Scientist: Which surface does this minibinder cover? Its target is a carrier domain-containing protein from Enterobacterales.

The target sequence is: MSENLDHFLRSLIDKLTDYDIAELNHDTPLEALELVSLDFVTIKVEAKTVLGIDIDLNALAQSQAETYGDLIRYLQKNVFQGE

The starting binder, 94 residues long, is: SIVRKVKKGNVDLVLRIEQEGGDWVLHVNFEAKNDKKAFNKMRDFLNQTAFLGIDVDMVAKADDKTGHDTIKANITLKKKSDAIHLMELLMAQA

Modelled complex:
């Protein structure tokens, strides 16, 4: 159901970080990705451009997502609830 | 300095990057005429950028009587490449 979202995020993390995306799974801590503030801004902009979704970064932080799987679940909720 | 301009519909965005000592400052000048949605979107984007800890000094002025809304912001970054990257992201948001 979320293959496009997973593919999008893997591609973007590969571009933004040195993390080995072959080892990226739903249990991977988001801290392990070493994303910096500008990377999150980039993710927001690219998600709007590529997927048509508008990520609210404050709401994402409040969601307390800790793993890559948590991030996927948060975004799936916004895609299916939003337009 | 690097300057980029976007004029799209009722929106006028001017972006300028200047070096100030050891830092790189992205100057944002945004104007929206009778387009509150565009104004709110840009303001919210810059607020979210600041929330993440990026140094954003912003003044946003909404004038409901004239419909001319403006945002002026100075965003300070350590690397030129980051300033250019954020400038490109702002252009994509406009």
């Amino acid at each position: 159901m979320s293959e496009n979202l997973d593919h999008f995020l893997r591609s973007l993390i590969d571009k933004l970080t040195d993390y080995d995306i072959a080892e990226l799974n739903h249990d991977t801590p988001l801290e392990a990705l070493e994303l910096v503030s500008l990377d999150f801004v980039t993710i927001k902009v690219e998600a709007k451009t590529v997927l048509g979704i508008d990520i609210d970064l404050n709401a994402l932080a409040q969601s307390q997502a800790e793993t890559y799987g948590d991030l996927i679940r948060y975004l799936q909720k916004n895609v299916f609830q939003g337009e | 300095s690097i300057v980029r301009k976007v004029k799209k519909g009722n929106v006028d965005l001017v972006l300028r990057i200047e070096q100030e000592g050891g830092d790189w400052v992205l100057h944002v000048n945004f104007e929206a005429k009778n387009d509150k949605k565009a104004f709110n979107k840009m303001r919210d984007f810059l607020n979210q950028t600041a929330f993440l800890g990026i140094d954003v000094d912003m003044v946003a002025k909404a004038d409901d009587k004239t419909g001319h809304d403006t945002i002026k912001a100075n965003i300070t970054l350590k690397k030129k490449s980051d300033a250019i990257h954020l400038m490109e992201l702002l252009m994509a948001q406009a």

Colleague: It covers a mostly helical patch, where the target's nonpolar L38, V41, V45 and L57 lie among polar residues such as S37, T42 and K44. The binder meets it with two helices and a loop. Every structure and outcome here is a computational prediction, and none comes from an assay. Each design is compared with the baseline, the highest-ranking one so far.

Scientist: What happens with F to W at binder positions 45 and 51, plus D to G at 82?

Colleague: That design ranks far lower. Originally, F45 in the first helix touches target V41, K44 and V45, F51 meets target N58 and A61, and D82 in the second helix rests against target L38. The variant has no reliable placement. The tryptophans may crowd the interface, or glycine may loosen the helix, but their effects cannot be separated.

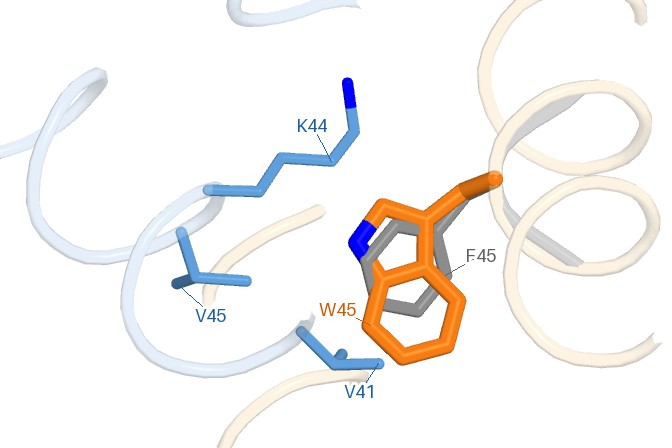
F to W at position 45, overlaid on the earlier pose, with the old side chain gray, the new one orange and target V41, K44 and V45 blue. Here and below, any dashes link polar atoms that lie close in one sampled model; the description keeps to bonds found in a majority of the models.

Scientist: And Q to Y at position 93?

Colleague: Predicted affinity is higher, and this becomes the baseline. Glutamine, at the end of the second helix, touches only target V45. Tyrosine lies against both K44 and V45 of the target and hydrogen bonds to its D54, while binder Q48 gains a hydrogen bond to target K44. A broad ring with a polar tip probably suits this border between nonpolar and charged surface.

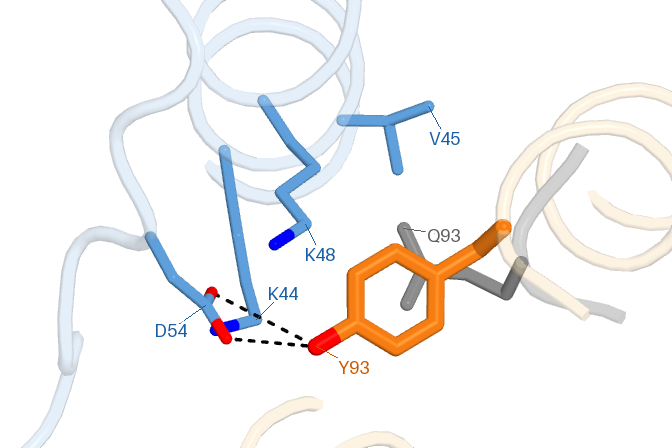
Q to Y at position 93, with target K44, V45, K48 and D54.

Scientist: What about F to L at position 51?

Colleague: It is predicted to be tolerated, ranking about the same, so the baseline stays. Leucine keeps the contact with target N58 and loses the one with A61, which suggests that the ring's extra reach adds little.

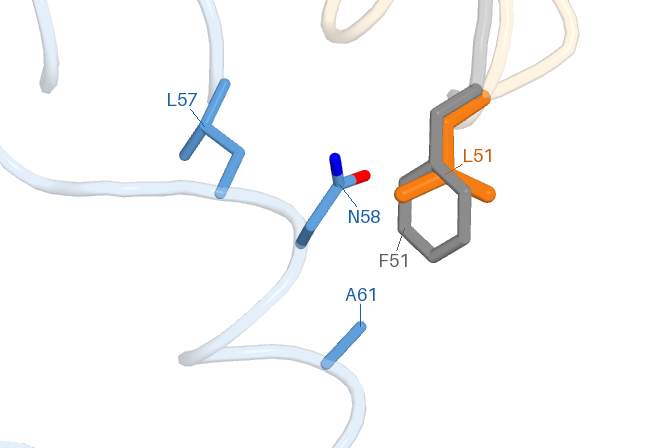
F to L at position 51, beside target L57, N58 and A61.

Scientist: How does Y to N at position 93 fare?

Colleague: Computed binding goes down sharply. Asparagine holds no lasting contact, giving up target K44, V45 and the hydrogen bond to D54, although binder Q48 now leans on target K44. Asparagine can form hydrogen bonds, but is presumably too short to make one here.

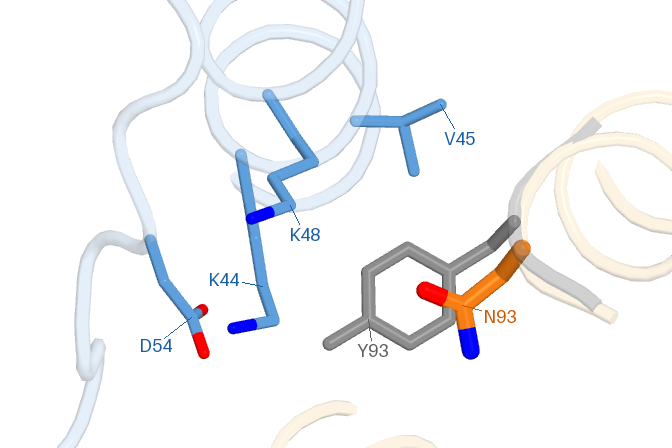
Y to N at position 93, with target K44, V45, K48 and D54.

Scientist: Suppose the mutation is I to T at position 54?

Colleague: The design ranks far lower. Isoleucine sits in a binder loop against target S37, and with threonine the complex cannot be modelled with confidence. Both side chains branch near the backbone, so isoleucine's greater size and nonpolar character may be what helps seat the loop.

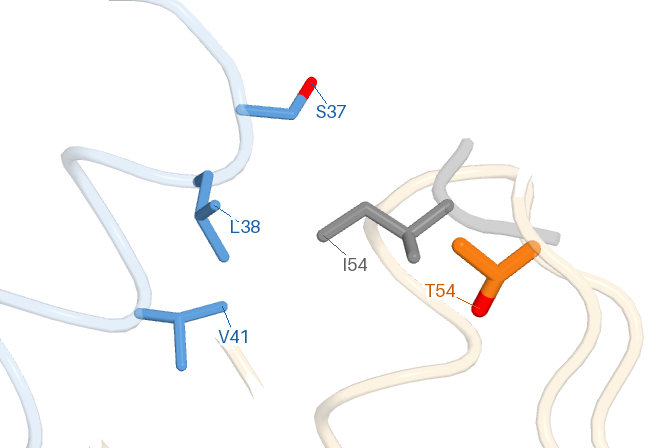
I to T at position 54, near target S37, L38 and V41.

Scientist: What does K to D at position 41 do?

Colleague: That design is predicted to bind more tightly and becomes the baseline. Neither residue at this first-helix position makes a stable target contact, so direct contacts don't explain it. Elsewhere, the backbone of binder Y93 gains a hydrogen bond to target K48. Swapping positive charge for negative might suit the target's lysines at a distance.

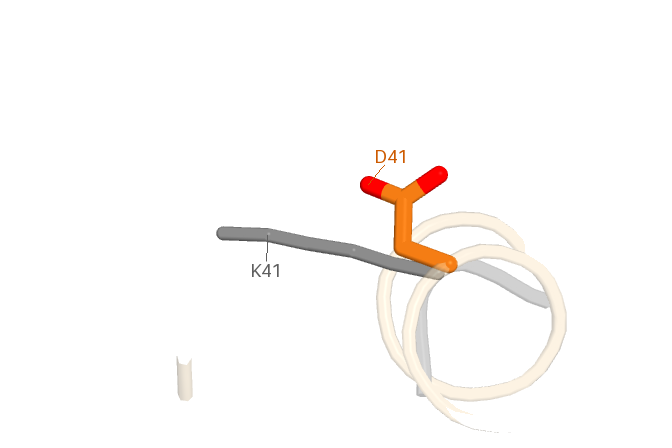
K to D at position 41, with no target residue close enough to be drawn.

Scientist: And Y to R at position 93?

Colleague: Predicted affinity is much lower. Tyrosine touches target K44, V45, K48 and D54, whereas arginine settles against none of them. Binder H85 also loses its close fit against target T42. Length alone seems insufficient, and the target's two lysines may repel arginine.

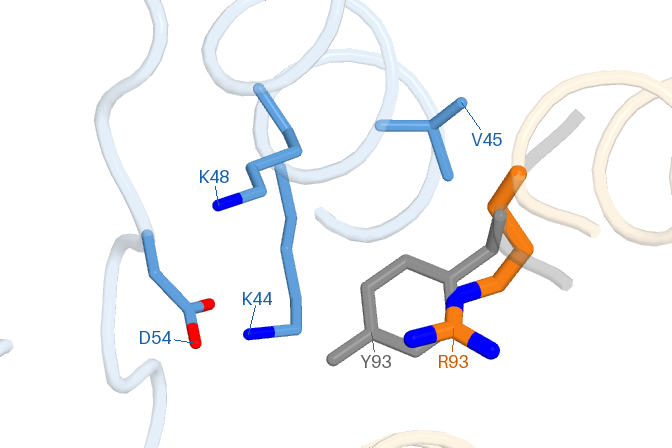
Y to R at position 93, with target K44, V45, K48 and D54.

Scientist: What comes of L to Y at position 86?

Colleague: It is predicted to bind more weakly. Either residue reaches target L38 from the second helix. Binder T49 picks up target V41, but binder L52 loses target F40, so the bulky ring may be nudging the interface into a poorer fit.

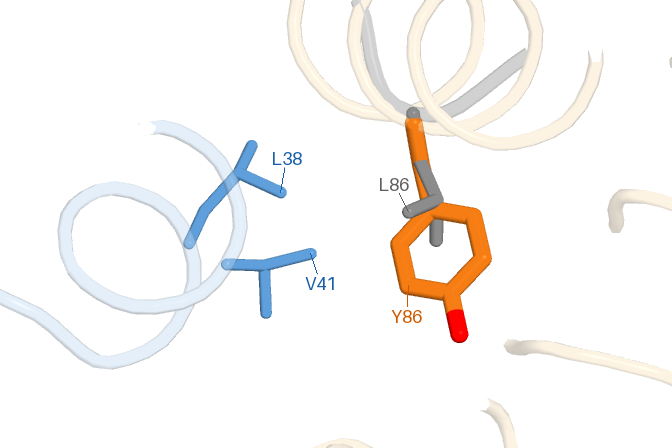
L to Y at position 86, beside target L38 and V41.

Scientist: How about F to G at position 51?

Colleague: Computed binding goes up, and glycine is carried forward. Phenylalanine rests on target N58 and A61, while glycine only grazes N58, and binder H85 loses its hydrogen bond to target T42. Those losses don't account for the gain. Perhaps removing the side chain lets the helix settle in a way leucine does not.

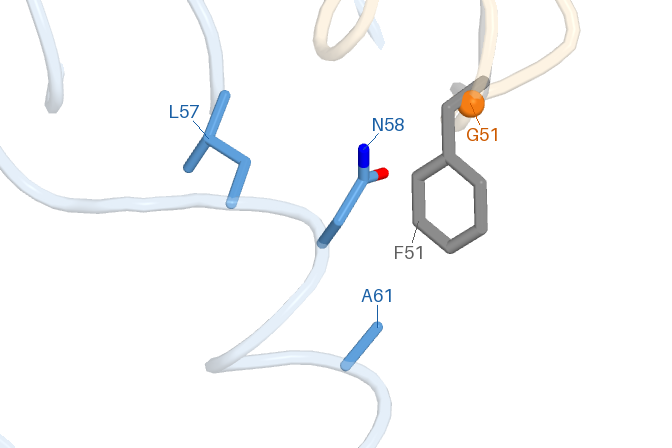
F to G at position 51, beside target L57, N58 and A61.

Scientist: What if F to L at position 45, L to A at 52 and L to M at 86 come together?

Colleague: The combination ranks higher and becomes the baseline. Binder L45 keeps target K44 and V45 but gives up V41, which binder M86 now reaches along with L38. In the first helix, A52 retains the backbone hydrogen bond to target S37 but lacks leucine's snug contact with target S37 and F40.

Around them, binder D41 forms a salt bridge with target K48, binder K37 comes near that same positive charge, and binder Q48 leans on target K44. Binder Y93 loses target K44 and its hydrogen bonds to K48 and D54. With so much shifting, no single mutation can take the credit.

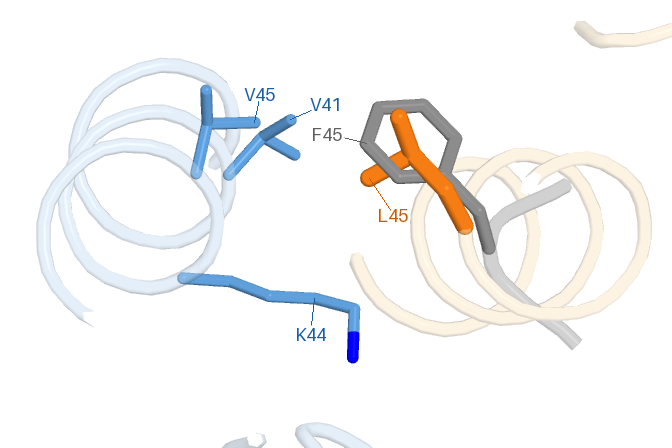
F to L at position 45, with target V41, K44 and V45.

Scientist: What is the effect of Y to Q at position 93?

Colleague: Restoring glutamine is predicted to be damaging. Tyrosine lies against target V45 and K48, which glutamine merely brushes. Binder D44 gains a salt bridge with target K44 but nears the like-charged target D54, and binder Q48 switches a hydrogen bond from target K44 to D56. The ring apparently matters even without its hydrogen bond to D54.

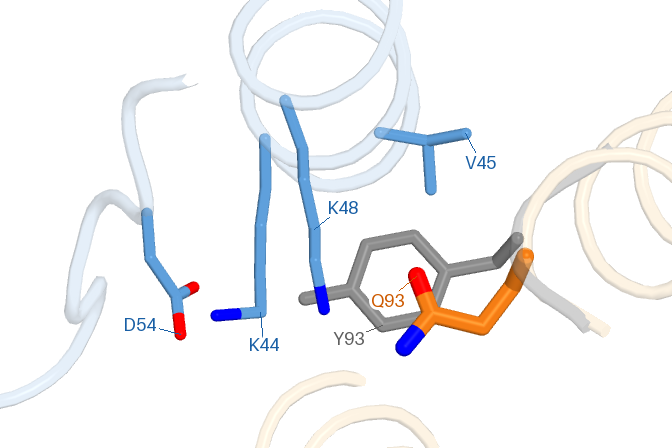
Y to Q at position 93, with target K44, V45, K48 and D54.

Scientist: And K to S at position 37, Q to H at 48 and L to M at 89?

Colleague: Computed binding goes down steeply. Serine makes no lasting contact, removing a like charge near target K48. Histidine, in the first helix, still touches target K44, D56 and L57, but trades hydrogen bonds to K44 and the L57 backbone for one to D56. Methionine, in the second, keeps leucine's partners, target V41, T42 and V45, while binder M86 loses V41. Losing glutamine's bonds is a plausible cause, though it is not isolated.

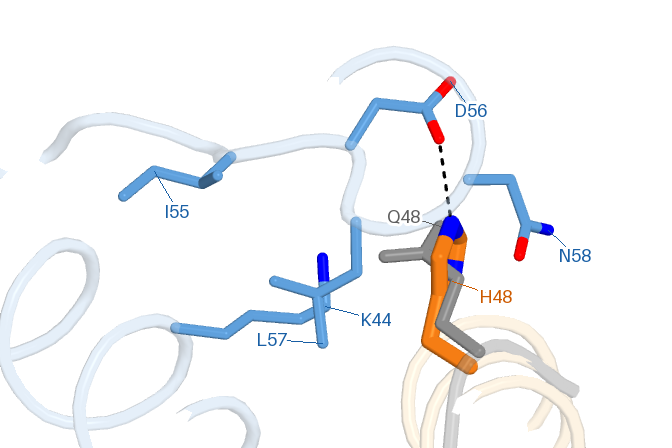
Q to H at position 48, with target K44, I55, D56, L57 and N58.

Scientist: Where does N to Y at position 47 land?

Colleague: It ranks about level with the baseline and is not kept. Both residues only skim target N58 from the first helix, so the ring seems to find no useful surface.

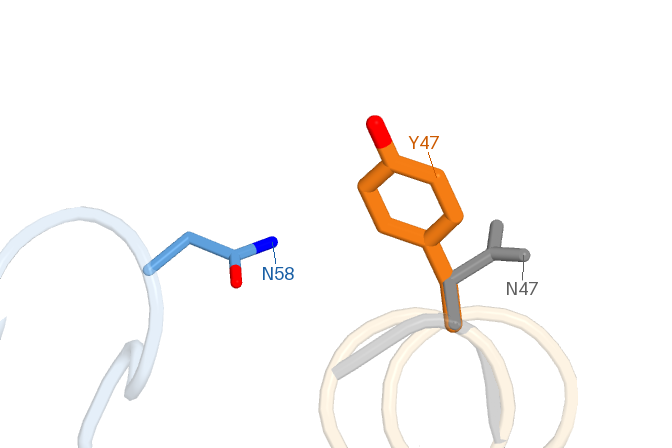
N to Y at position 47, near target N58.

Scientist: What about V to T at position 14?

Colleague: Predicted affinity is essentially unchanged, and valine stays. Neither residue engages the target from this spot in the binder's second strand, and their shapes are similar. A like-charge approach between binder D41 and target D54 disappears without evident benefit.

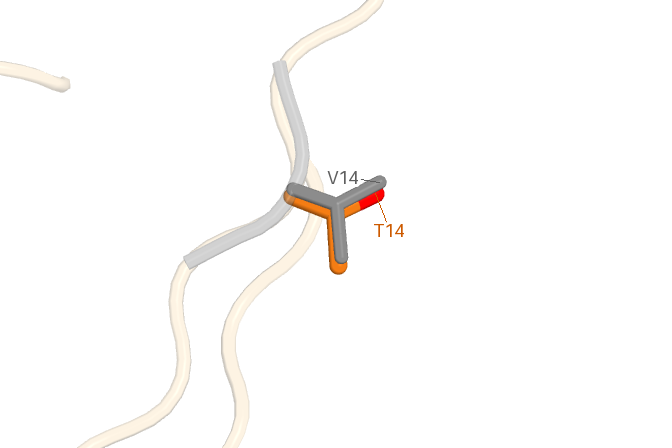
V to T at position 14, with no target residue near enough to be drawn.

Scientist: How do G to A at position 51, L to I at 89 and Y to K at 93 fare together?

Colleague: That design is predicted to bind far more weakly. Alanine rests against target L57 and N58, but isoleucine only grazes target V41, T42 and V45, where leucine sits firmly, and lysine loses tyrosine's hold on target V45 and K48. Binder D41 also loses its salt bridge. Relief of like-charge pairings and new contacts from binder Q48 and A52 do not compensate. The other replacements at 93 make lysine a suspect, but any of the three could contribute.

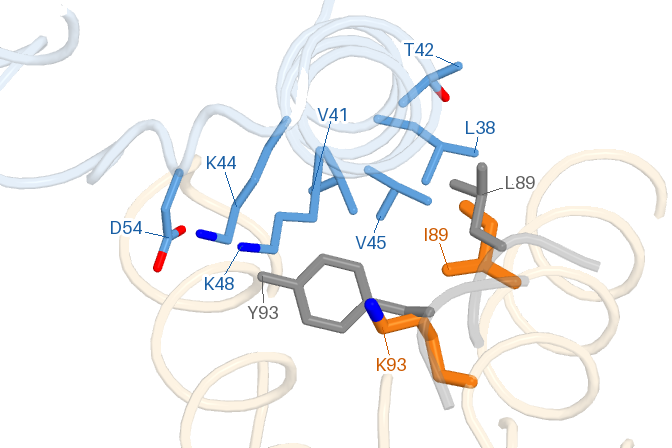
L to I at position 89 and Y to K at 93, with target L38, V41, T42, K44, V45, K48 and D54.

Scientist: And M to L at position 86?

Colleague: It is predicted to be tolerated, with no clear change, so methionine stays. Leucine keeps target L38 and loses V41, while binder A52 nestles against target S37. This suggests methionine is not essential to the gain from the triple mutation that introduces it.

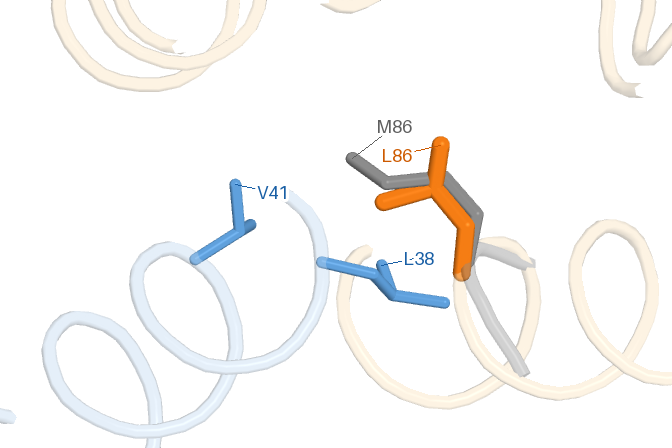
M to L at position 86, beside target L38 and V41.

Scientist: Which design ranks highest overall?

Colleague: The one carrying D41, L45, G51, A52, M86 and Y93. It ranks far above the start, and its interface is predicted with confidence.

Its sequence is: SIVRKVKKGNVDLVLRIEQEGGDWVLHVNFEAKNDKKAFNDMRDLLNQTAGAGIDVDMVAKADDKTGHDTIKANITLKKKSDAIHMMELLMAYA

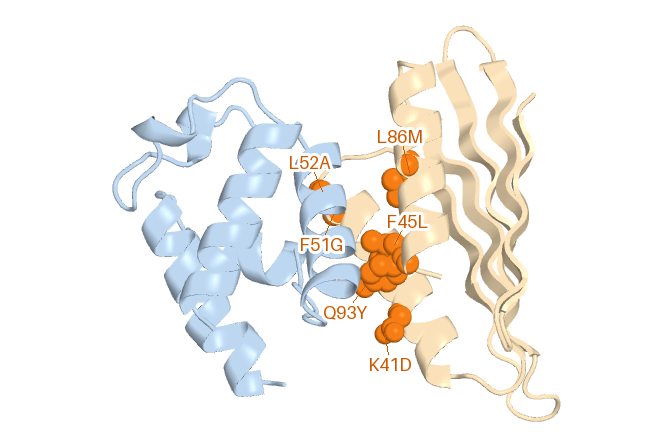
The whole final complex, with the target pale blue, the binder pale orange and side chains that differ from the start as orange spheres.

Scientist: So what does this target want from a binder?

Colleague: The predictions favor medium-sized nonpolar side chains over target L38, V41 and V45, supplied by binder L45, I54, L89 and either methionine or leucine at 86. At 93 they favor tyrosine, lying against target V45 and K48, over glutamine, asparagine or arginine.

Polar contacts surround that core. Binder Q48 hydrogen bonds to target K44 and the L57 backbone, binder H85 to target T42, and the backbone of binder A52 to target S37, while binder D41 pairs with target K48. Glycine is favored at 51, and the mutations at 14 and 47 make little difference.

The predictions argue against threonine at 54, tyrosine at 86, and positive charge at 41 or 93. Tryptophans at 45 and 51, glycine at 82, histidine at 48 and isoleucine at 89 also warrant caution, though each appears only alongside other mutations.